Student: One glutamate stands out on this target: an acid on a strand whose neighbours include leucines, a valine and prolines, and an arginine of the binder reaches it. The target is the HicB-like antitoxin from Secundilactobacillus malefermentans, and the binder is a nanobody. Here are the starting sequences.
Target: MQNDMVSYPAVLTPLENDHFLISFPDIPGAFATAPCLSDAFSLAVDTLGSALLDRPNLPLPSDPPKNQFGPDGSLTILISVDLTHVA
Starting nanobody: QVQLQESGGGLVQAGGSLRLSCAASGSSIRNLVMGWYRQAPGKQRELVAHSNIYNKPYYADSVKGRFTISRDNAKNTVYLQMNSLKPEDTAVYYCNALRPYPDGSYDRYWGQGTQVTVSS

Modelled complex:
Amino acid sequence: MQNDMVSYPAVLTPLENDHFLISFPDIPGAFATAPCLSDAFSLAVDTLGSALLDRPNLPLPSDPPKNQFGPDGSLTILISVDLTHVA
Amino acid sequence: QVQLQESGGGLVQAGGSLRLSCAASGSSIRNLVMGWYRQAPGKQRELVAHSNIYNKPYYADSVKGRFTISRDNAKNTVYLQMNSLKPEDTAVYYCNALRPYPDGSYDRYWGQGTQVTVSS
Repeated sequence: MQNDMVSYPAVLTPLENDHFLISFPDIPGAFATAPCLSDAFSLAVDTLGSALLDRPNLPLPSDPPKNQFGPDGSLTILISVDLTHVA
Repeated sequence: QVQLQESGGGLVQAGGSLRLSCAASGSSIRNLVMGWYRQAPGKQRELVAHSNIYNKPYYADSVKGRFTISRDNAKNTVYLQMNSLKPEDTAVYYCNALRPYPDGSYDRYWGQGTQVTVSS
């Protein structure tokens, strides 16, 4: 395998009990919940990798927003995954 | 627009098992974070489990190892298998759906609840 690194923005949205919703604007259906922020980073990587492997074509990633903090308390971060290491 | 109907509650003796079902309509559960919450008398409603498509489910520490959440996409139904039940599991159990949107916003939907009573 050559270099299969891909990166996508993920939105982390606060839920009750310090849980977070993880969503990917460019990848419909790629979402998860995490029980804390530190778990959200690793679950975002897993979610991205799994969602991309289900697809025949990779969506074009959006650039992350200028302001990574949303008015609703959400946070947008760039998540990178090496597709040769997700399976 | 998403509607949830729970079933499978009842009276069971300690150590017994029950399986709760949550039938969804108005959306495919493939597009939802499905979960179970419970509320015992005089207590706040608490999260029991979440089901994610691409990741392992989440379980509250109080039920981990005893409860299993699962999905049947063909029946558009989520289950909660509850084993080794204890009297402290007595509560109304609510199915919950979270419908995420790409911008990180979401909608949340609740079922009507199903009573689970565990006698000693």
How does the nanobody hold on?

Tutor: Residues are numbered sequentially along each chain. The glutamate is the target's Glu16, modelled in a salt bridge with binder Arg108 in CDR3 and a hydrogen bond with framework Tyr37. Nearby, CDR3 residues Leu98, Pro100 and Tyr106 cover the target's Leu15, Leu21 and Phe31. CDR2 lies over the target's helices, where Tyr54 meets Thr47, Ser50, Ala51 and Asp54. Every structure here, and every gain, loss or tie, is a computed estimate, not a measurement.

Student: Step 1 puts lysine in place of Arg30, which only grazes the target's Phe31 from CDR1, and histidine in place of Arg108, the partner of Glu16. Is this variant worth synthesizing if my goal is tighter binding?

Tutor: No, it is predicted to bind worse, so the parent sequence stays. Lys30 grazes Phe31 as before, but His108 has no steady contact. Histidine is mostly uncharged at neutral pH, so losing the charge pair with Glu16 is a plausible cause, though the two mutations came together.

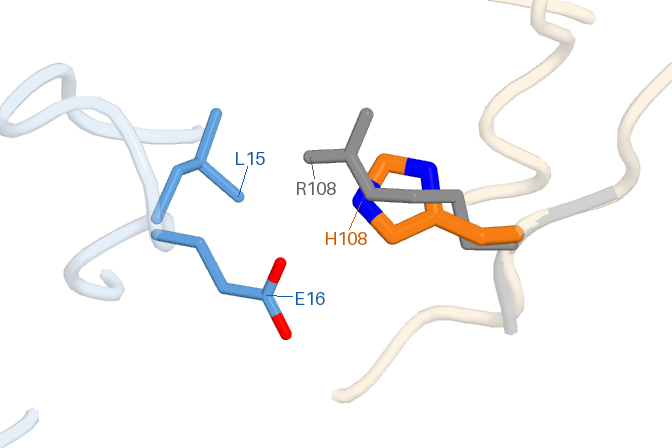
Histidine in place of Arg108, near the target's Leu15 and Glu16; old side chain gray, new one orange, target residues blue. Here and below, any dashes link polar atoms that lie close in one sampled model; the text counts only contacts that most of the models share.

Student: Step 2 puts methionine in place of Asn55 in CDR2. The asparagine touches the target's Leu43 and hydrogen-bonds to Thr47. Is it true that this would leave binding unaffected?

Tutor: Yes, essentially unaffected, by prediction, and the parent sequence stays. Met55 packs against Leu43 and Asp46 but gives up the hydrogen bond. Added greasy contact may roughly pay for the lost polar one.

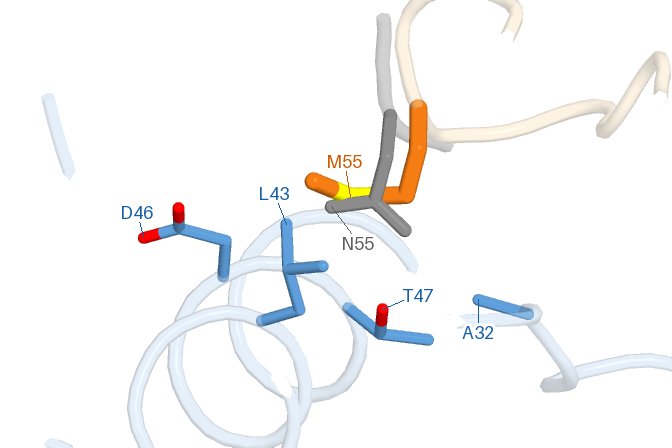
Methionine in place of Asn55, near the target's Ala32, Leu43, Asp46 and Thr47.

Student: Step 3 combines valine in place of Arg30 with tryptophan in place of Pro102, a CDR3 residue resting on the target's Pro25. How should it rank against the parent sequence?

Tutor: Far below it, in the predictions, so nothing carries forward. Trp102 still rests on Pro25, and Val30 merely loses a faint touch. The contacts don't account for so large a drop; tryptophan's bulk may be hard to fit, but the pair leaves that open.

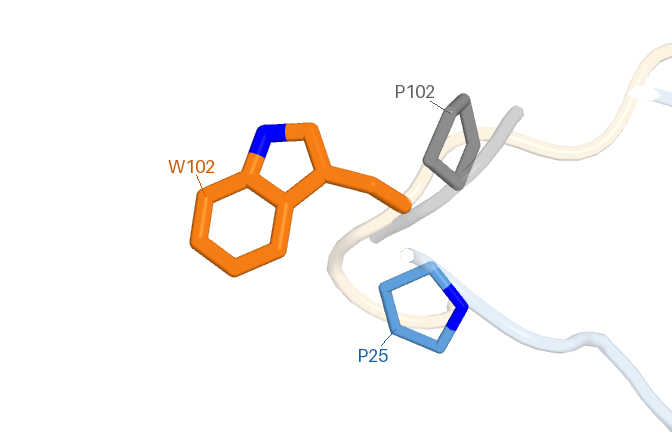
Tryptophan in place of Pro102, near the target's Pro25.

Student: Step 4 changes two CDR2 neighbours: arginine in place of Ile53, which packs against the target's Phe31, and leucine in place of Asn55, with its Leu43 and Thr47 contacts. Does this make the association less stable?

Tutor: No, the association is predicted to become more stable, and this variant is the new parent sequence. Arg53 forms a salt bridge with the target's Asp54, while Leu55 packs on Ala32, Leu43 and Asp46. An opposite charge and a greasy side chain both seem to suit their surroundings, but the step can't divide the credit.

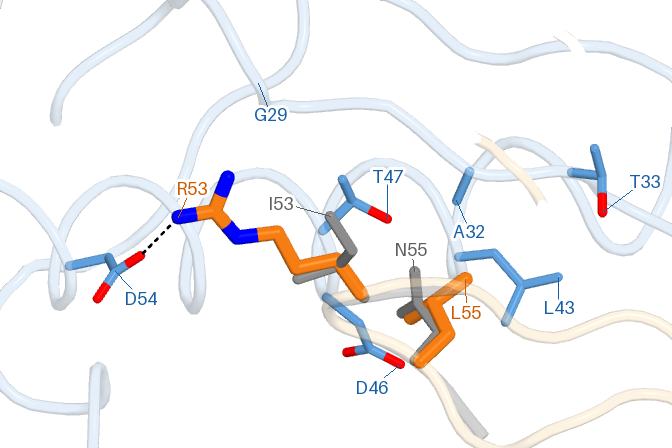
Arginine in place of Ile53 and leucine in place of Asn55, near the target's Gly29, Ala32, Thr33, Leu43, Asp46, Thr47 and Asp54.

Student: Step 5 puts asparagine in place of Tyr101 in CDR3, which just brushes the target's Ser23. Is it an improvement over the parent sequence?

Tutor: No, it's predicted to be on par, and the parent sequence stays. Asn101 makes no steady contact. Tyr37 gains packing on Glu16 while Pro102 loses Pro25. Since Tyr101 contributed little contact, there was probably little to lose.

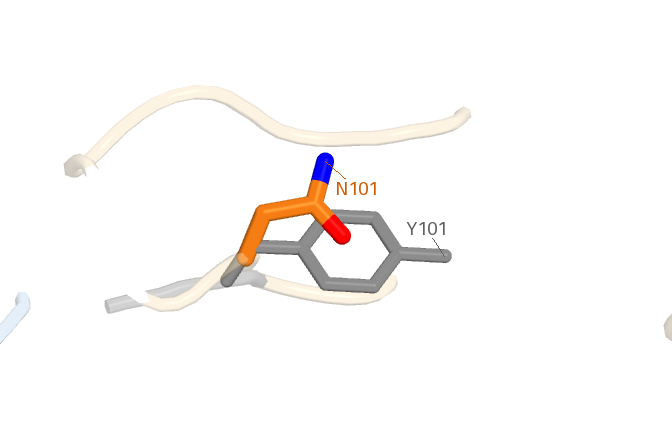
Asparagine in place of Tyr101, with no target residue close enough to be drawn.

Student: Step 6 puts phenylalanine in place of Tyr54, removing only a hydroxyl. The tyrosine packs on the target's Thr47, Ser50, Ala51 and Asp54 and hydrogen-bonds to Asp54. Is this one worth synthesizing for tighter binding?

Tutor: Probably not; predicted binding looks unchanged, and the parent sequence stays. Phe54 loses the hydrogen bond and the Thr47 contact but still covers Ser50, Ala51 and Asp54. The aromatic ring may therefore matter more than the hydroxyl.

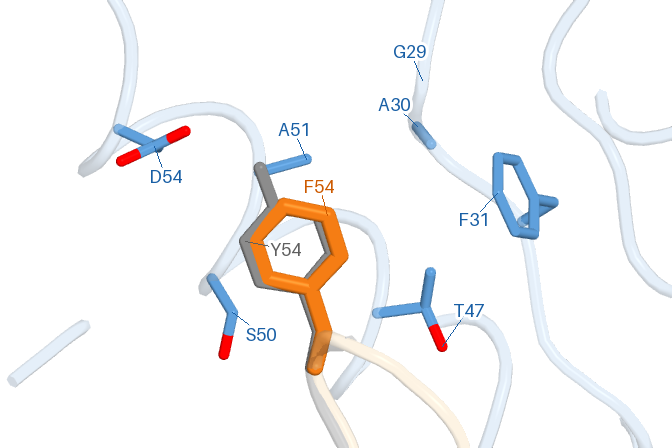
Phenylalanine in place of Tyr54, near the target's Gly29, Ala30, Phe31, Thr47, Ser50, Ala51 and Asp54.

Student: Step 7 puts glutamate in place of Asn52 in CDR2. The asparagine packs on the target's Ala32, and its side chain hydrogen-bonds to the backbone of Thr33. Would binding be unaffected?

Tutor: No, binding is predicted to rise, and Glu52 joins the parent sequence. It keeps both old contacts and adds a hydrogen bond to Thr33's side chain. That extra polar contact is a likely reason, even though Tyr37 loses its hydrogen bond to Glu16 in this model.

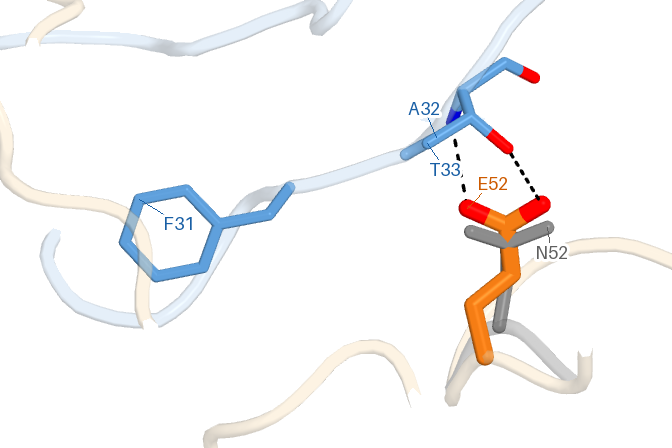
Glutamate in place of Asn52, near the target's Phe31, Ala32 and Thr33.

Student: Step 8 makes three CDR3 mutations: valine in place of Pro100, which packs on the target's Leu21 and Phe31; threonine in place of Gly104, whose backbone hydrogen-bonds to Thr13; and glutamate in place of Arg108, paired with Glu16. How should it rank?

Tutor: Far below the parent sequence, by prediction, so that stays. Val100 keeps its contacts, and Thr104 swaps the backbone bond for packing on Val11, Ser23 and Pro25. Glu108 has no steady contact. Placing an acid near Glu16 should be unfavorable, but the three effects can't be separated.

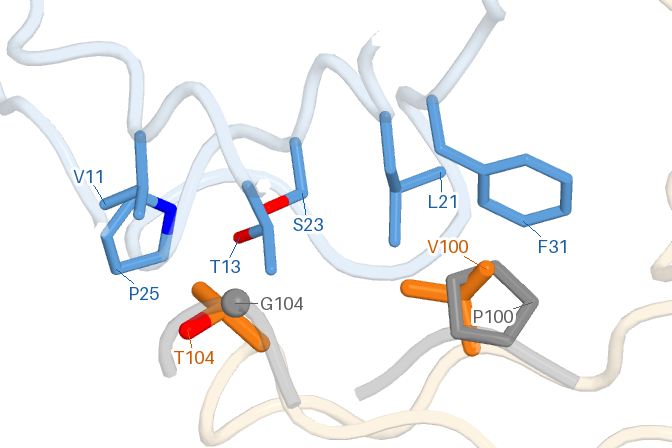
Valine in place of Pro100 and threonine in place of Gly104, near the target's Val11, Thr13, Leu21, Ser23, Pro25 and Phe31.

Student: Step 9 returns isoleucine in place of Arg53, the partner of Asp54, and adds serine in place of Tyr54, which lies across the helix, and alanine in place of Gly104, which bonds to Thr13. Does this make the association less stable?

Tutor: Yes, much less stable, in the predictions, and the parent sequence stays. Ile53 goes back to Phe31, Ser54 keeps only faint touches, and Ala104 retains the backbone bond while touching Val11. Losing both a charge pair and an aromatic ring probably hurts, with shares unknown.

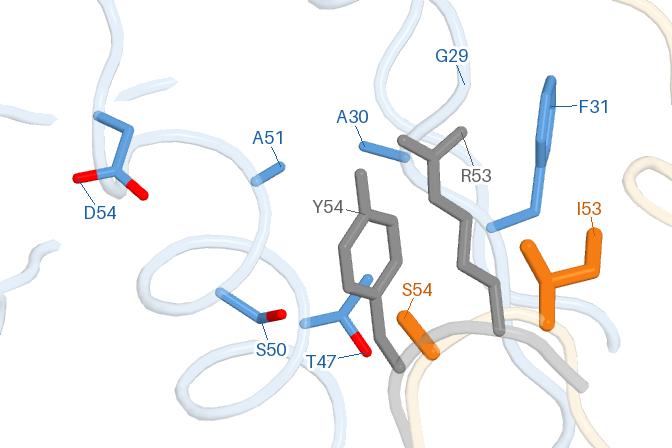
Isoleucine in place of Arg53 and serine in place of Tyr54, near the target's Gly29, Ala30, Phe31, Thr47, Ser50, Ala51 and Asp54.

Student: Step 10 puts lysine in place of Tyr54, histidine in place of Pro102, which rests on Pro25, and alanine in place of Ser105, which grazes the target's Leu21. Is it an improvement?

Tutor: No, it's predicted to be a large step backward, so the parent sequence stays. Yet Lys54 gains a salt bridge with Asp54 and a hydrogen bond to Ser50, and His102 bonds to Pro25's backbone. New polar contacts evidently don't make up the loss; the missing ring at 54 is one candidate among three mutations.

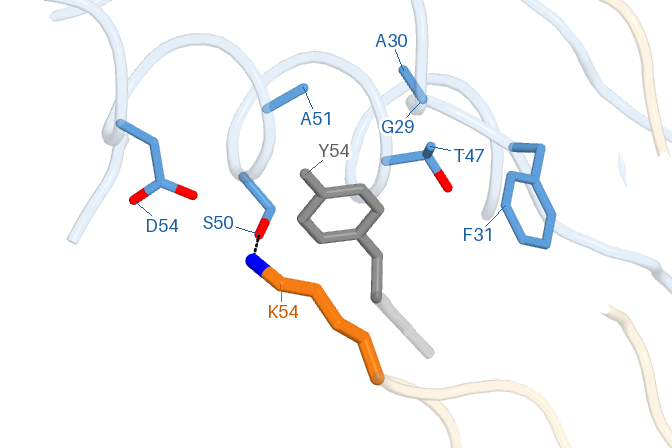
Lysine in place of Tyr54, near the target's Gly29, Ala30, Phe31, Thr47, Ser50, Ala51 and Asp54.

Student: Step 11 puts lysine in place of Arg108, the salt-bridge partner of Glu16. Is it worth synthesizing for tighter binding?

Tutor: Probably not; predicted binding looks unchanged, and the parent sequence stays. Lys108 keeps the salt bridge, which suggests that positive charge is what counts here.

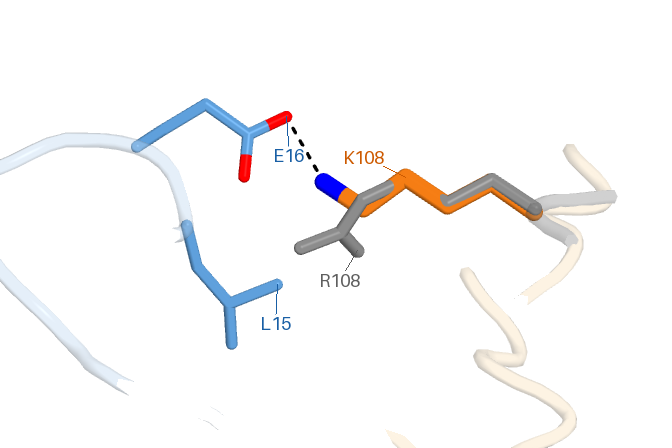
Lysine in place of Arg108, near the target's Leu15 and Glu16.

Student: Step 12 puts aspartate in place of Asn31 and glycine in place of Lys56, neither old residue having steady contact, plus serine in place of His50, which hydrogen-bonds to the target's Thr33. Would binding be unaffected?

Tutor: No, binding is predicted to rise, and all three mutations enter the parent sequence. The new residues explain little: Asp31 grazes Phe31, Ser50 grazes Thr33, and Gly56 touches nothing. Elsewhere, Tyr37 regains its hydrogen bond to Glu16 and Tyr54 adds one to the target's Arg55, which may help.

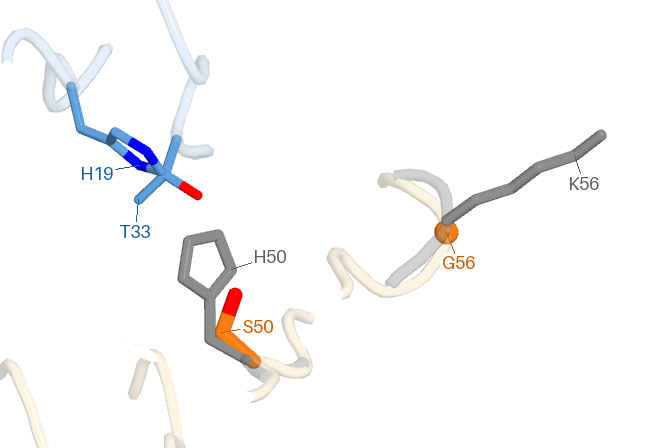
Serine in place of His50 and glycine in place of Lys56, near the target's His19 and Thr33.

Student: Step 13 puts threonine in place of Val33, a CDR1 residue packing on the target's Phe31 and Thr33, with serine in place of Gly104 and threonine in place of Ser105. Gly104 bonds to Thr13; Ser105 grazes Leu21. How should it rank?

Tutor: Far below the parent sequence, by prediction, so that stays. Thr33 of the binder loses Phe31, Ser104 trades the Thr13 bond for Val11 and Ser23, and Thr105 touches nothing steadily. A more polar residue facing Phe31 may contribute, but so may either other mutation.

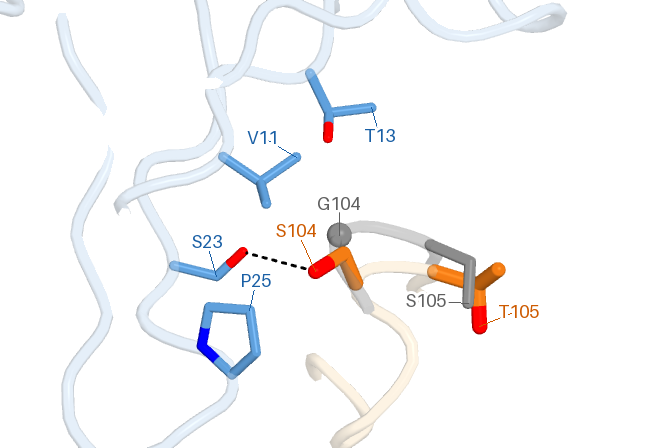
Serine in place of Gly104 and threonine in place of Ser105, near the target's Val11, Thr13, Ser23 and Pro25.

Student: Step 14 puts tyrosine in place of Pro100, which packs on Leu21 and Phe31, and valine in place of Gly104, with its backbone bond to Thr13. Does this make the association less stable?

Tutor: Yes, much less stable, in the predictions, and the parent sequence stays. Tyr100 still covers Leu21 and Phe31, but Val104 loses the backbone bond and only skims the strands. Added bulk in CDR3 may disturb the fit; which residue matters more is unresolved.

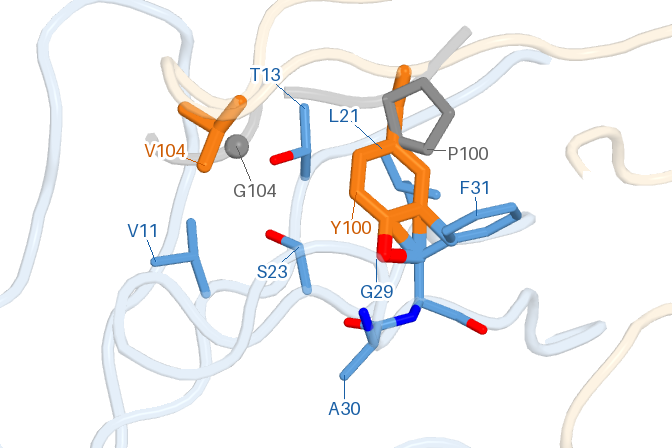
Tyrosine in place of Pro100 and valine in place of Gly104, near the target's Val11, Thr13, Leu21, Ser23, Gly29, Ala30 and Phe31.

Student: Step 15 puts valine in place of Tyr54, which packs on the helix and bonds to Asp54 and Arg55, and glycine in place of Tyr106, a CDR3 residue covering Thr13, Leu15 and Leu21. Is it an improvement?

Tutor: No, it's predicted to be a large step backward, and the parent sequence stays. The model is too uncertain at both positions to read new contacts. Removing two aromatic rings probably strips away much packing, though neither loss is isolated.

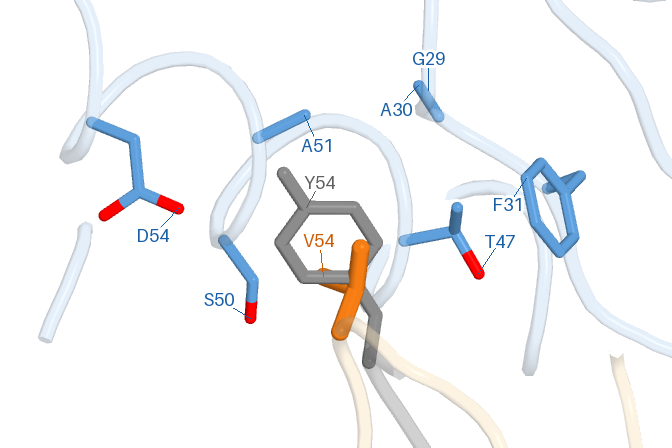
Valine in place of Tyr54, near the target's Gly29, Ala30, Phe31, Thr47, Ser50, Ala51 and Asp54.

Student: Step 16 puts leucine in place of Gly104 alone, where the backbone bonds to Thr13. Is it worth synthesizing?

Tutor: No, it is predicted to bind worse, so the parent sequence stays. Leu104 packs on Val11 and Pro25, but the backbone bond disappears, as do the contacts of Pro100 with Leu21, Pro102 with Pro25 and Tyr106 with Thr13. With no other mutation present, the cost belongs to leucine here, probably because of its size.

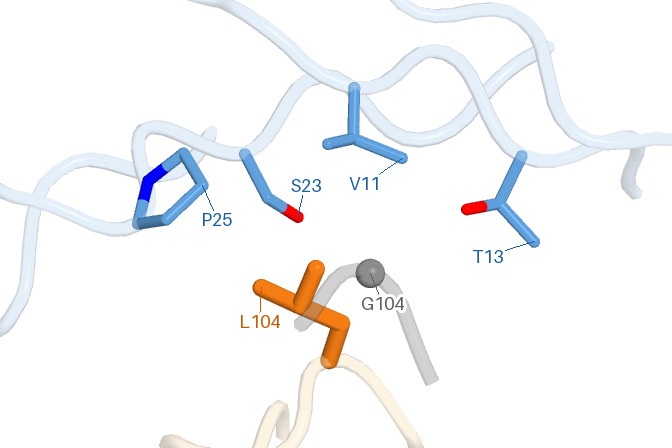
Leucine in place of Gly104, near the target's Val11, Thr13, Ser23 and Pro25.

Student: Step 17 puts leucine in place of Tyr54, lysine in place of Tyr58, a CDR2 residue packing on the target's His19 and Pro35, and arginine in place of Gly104. Would binding be unaffected?

Tutor: No, binding is predicted to drop, and the parent sequence stays. Leu54 still packs on the helix, Lys58 bonds to Thr33's backbone, and Arg104 forms a salt bridge with the target's Asp72. Those gains don't offset the losses, perhaps including two aromatic rings, but the mutations can't be separated.

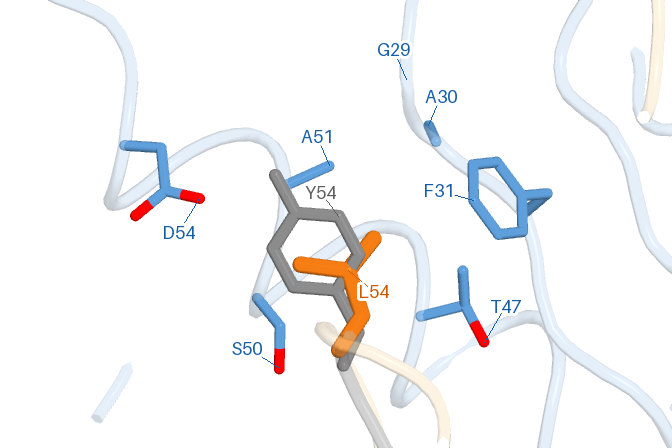
Leucine in place of Tyr54, near the target's Gly29, Ala30, Phe31, Thr47, Ser50, Ala51 and Asp54.

Student: So which sequence finishes best?

Tutor: The parent sequence left by step 12, predicted to be far better than the start. It carries Asp31, Ser50, Glu52, Arg53, Leu55 and Gly56.
Final nanobody: QVQLQESGGGLVQAGGSLRLSCAASGSSIRDLVMGWYRQAPGKQRELVASSERYLGPYYADSVKGRFTISRDNAKNTVYLQMNSLKPEDTAVYYCNALRPYPDGSYDRYWGQGTQVTVSS

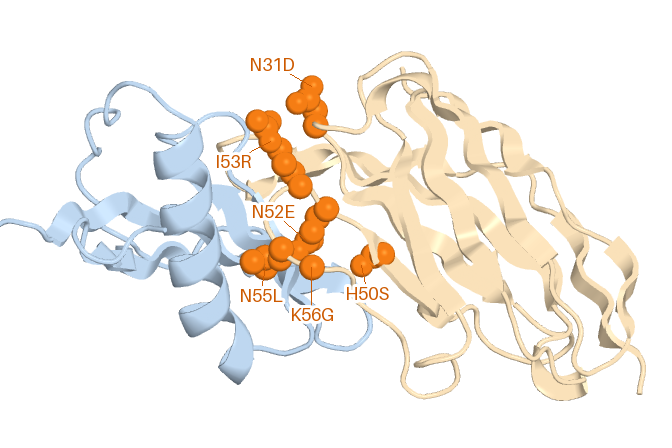
The whole final complex, target pale blue and binder pale orange, with the side chains that differ from the start as orange spheres.

Student: What does this target want from a binder?

Tutor: The predictions favor a positive charge at 108 facing Glu16: arginine and lysine rank alike, while histidine and glutamate appear only in weaker combinations. At 54 they favor an aromatic ring over the helix. Phenylalanine matches tyrosine, whereas serine, lysine, valine and leucine all sit in losing combinations.

In CDR2, glutamate at 52 suits Thr33. Arginine at 53, facing Asp54, and leucine at 55, near Leu43, look good as a pair. The exchanges at 31, 50 and 56 help as a group, for reasons the contacts leave unclear.

Keep glycine at 104. Leucine alone costs binding there, and every other replacement tried falls in a losing combination, even those that gain contacts. Keeping proline at 100 and 102, valine at 33 and tyrosine at 106 is the cautious choice, since their replacements were tested only alongside other mutations. Position 101 looks tolerant. Above all, avoid bulk at 104, an acid facing Glu16, and trading the ring at 54 for a new polar contact.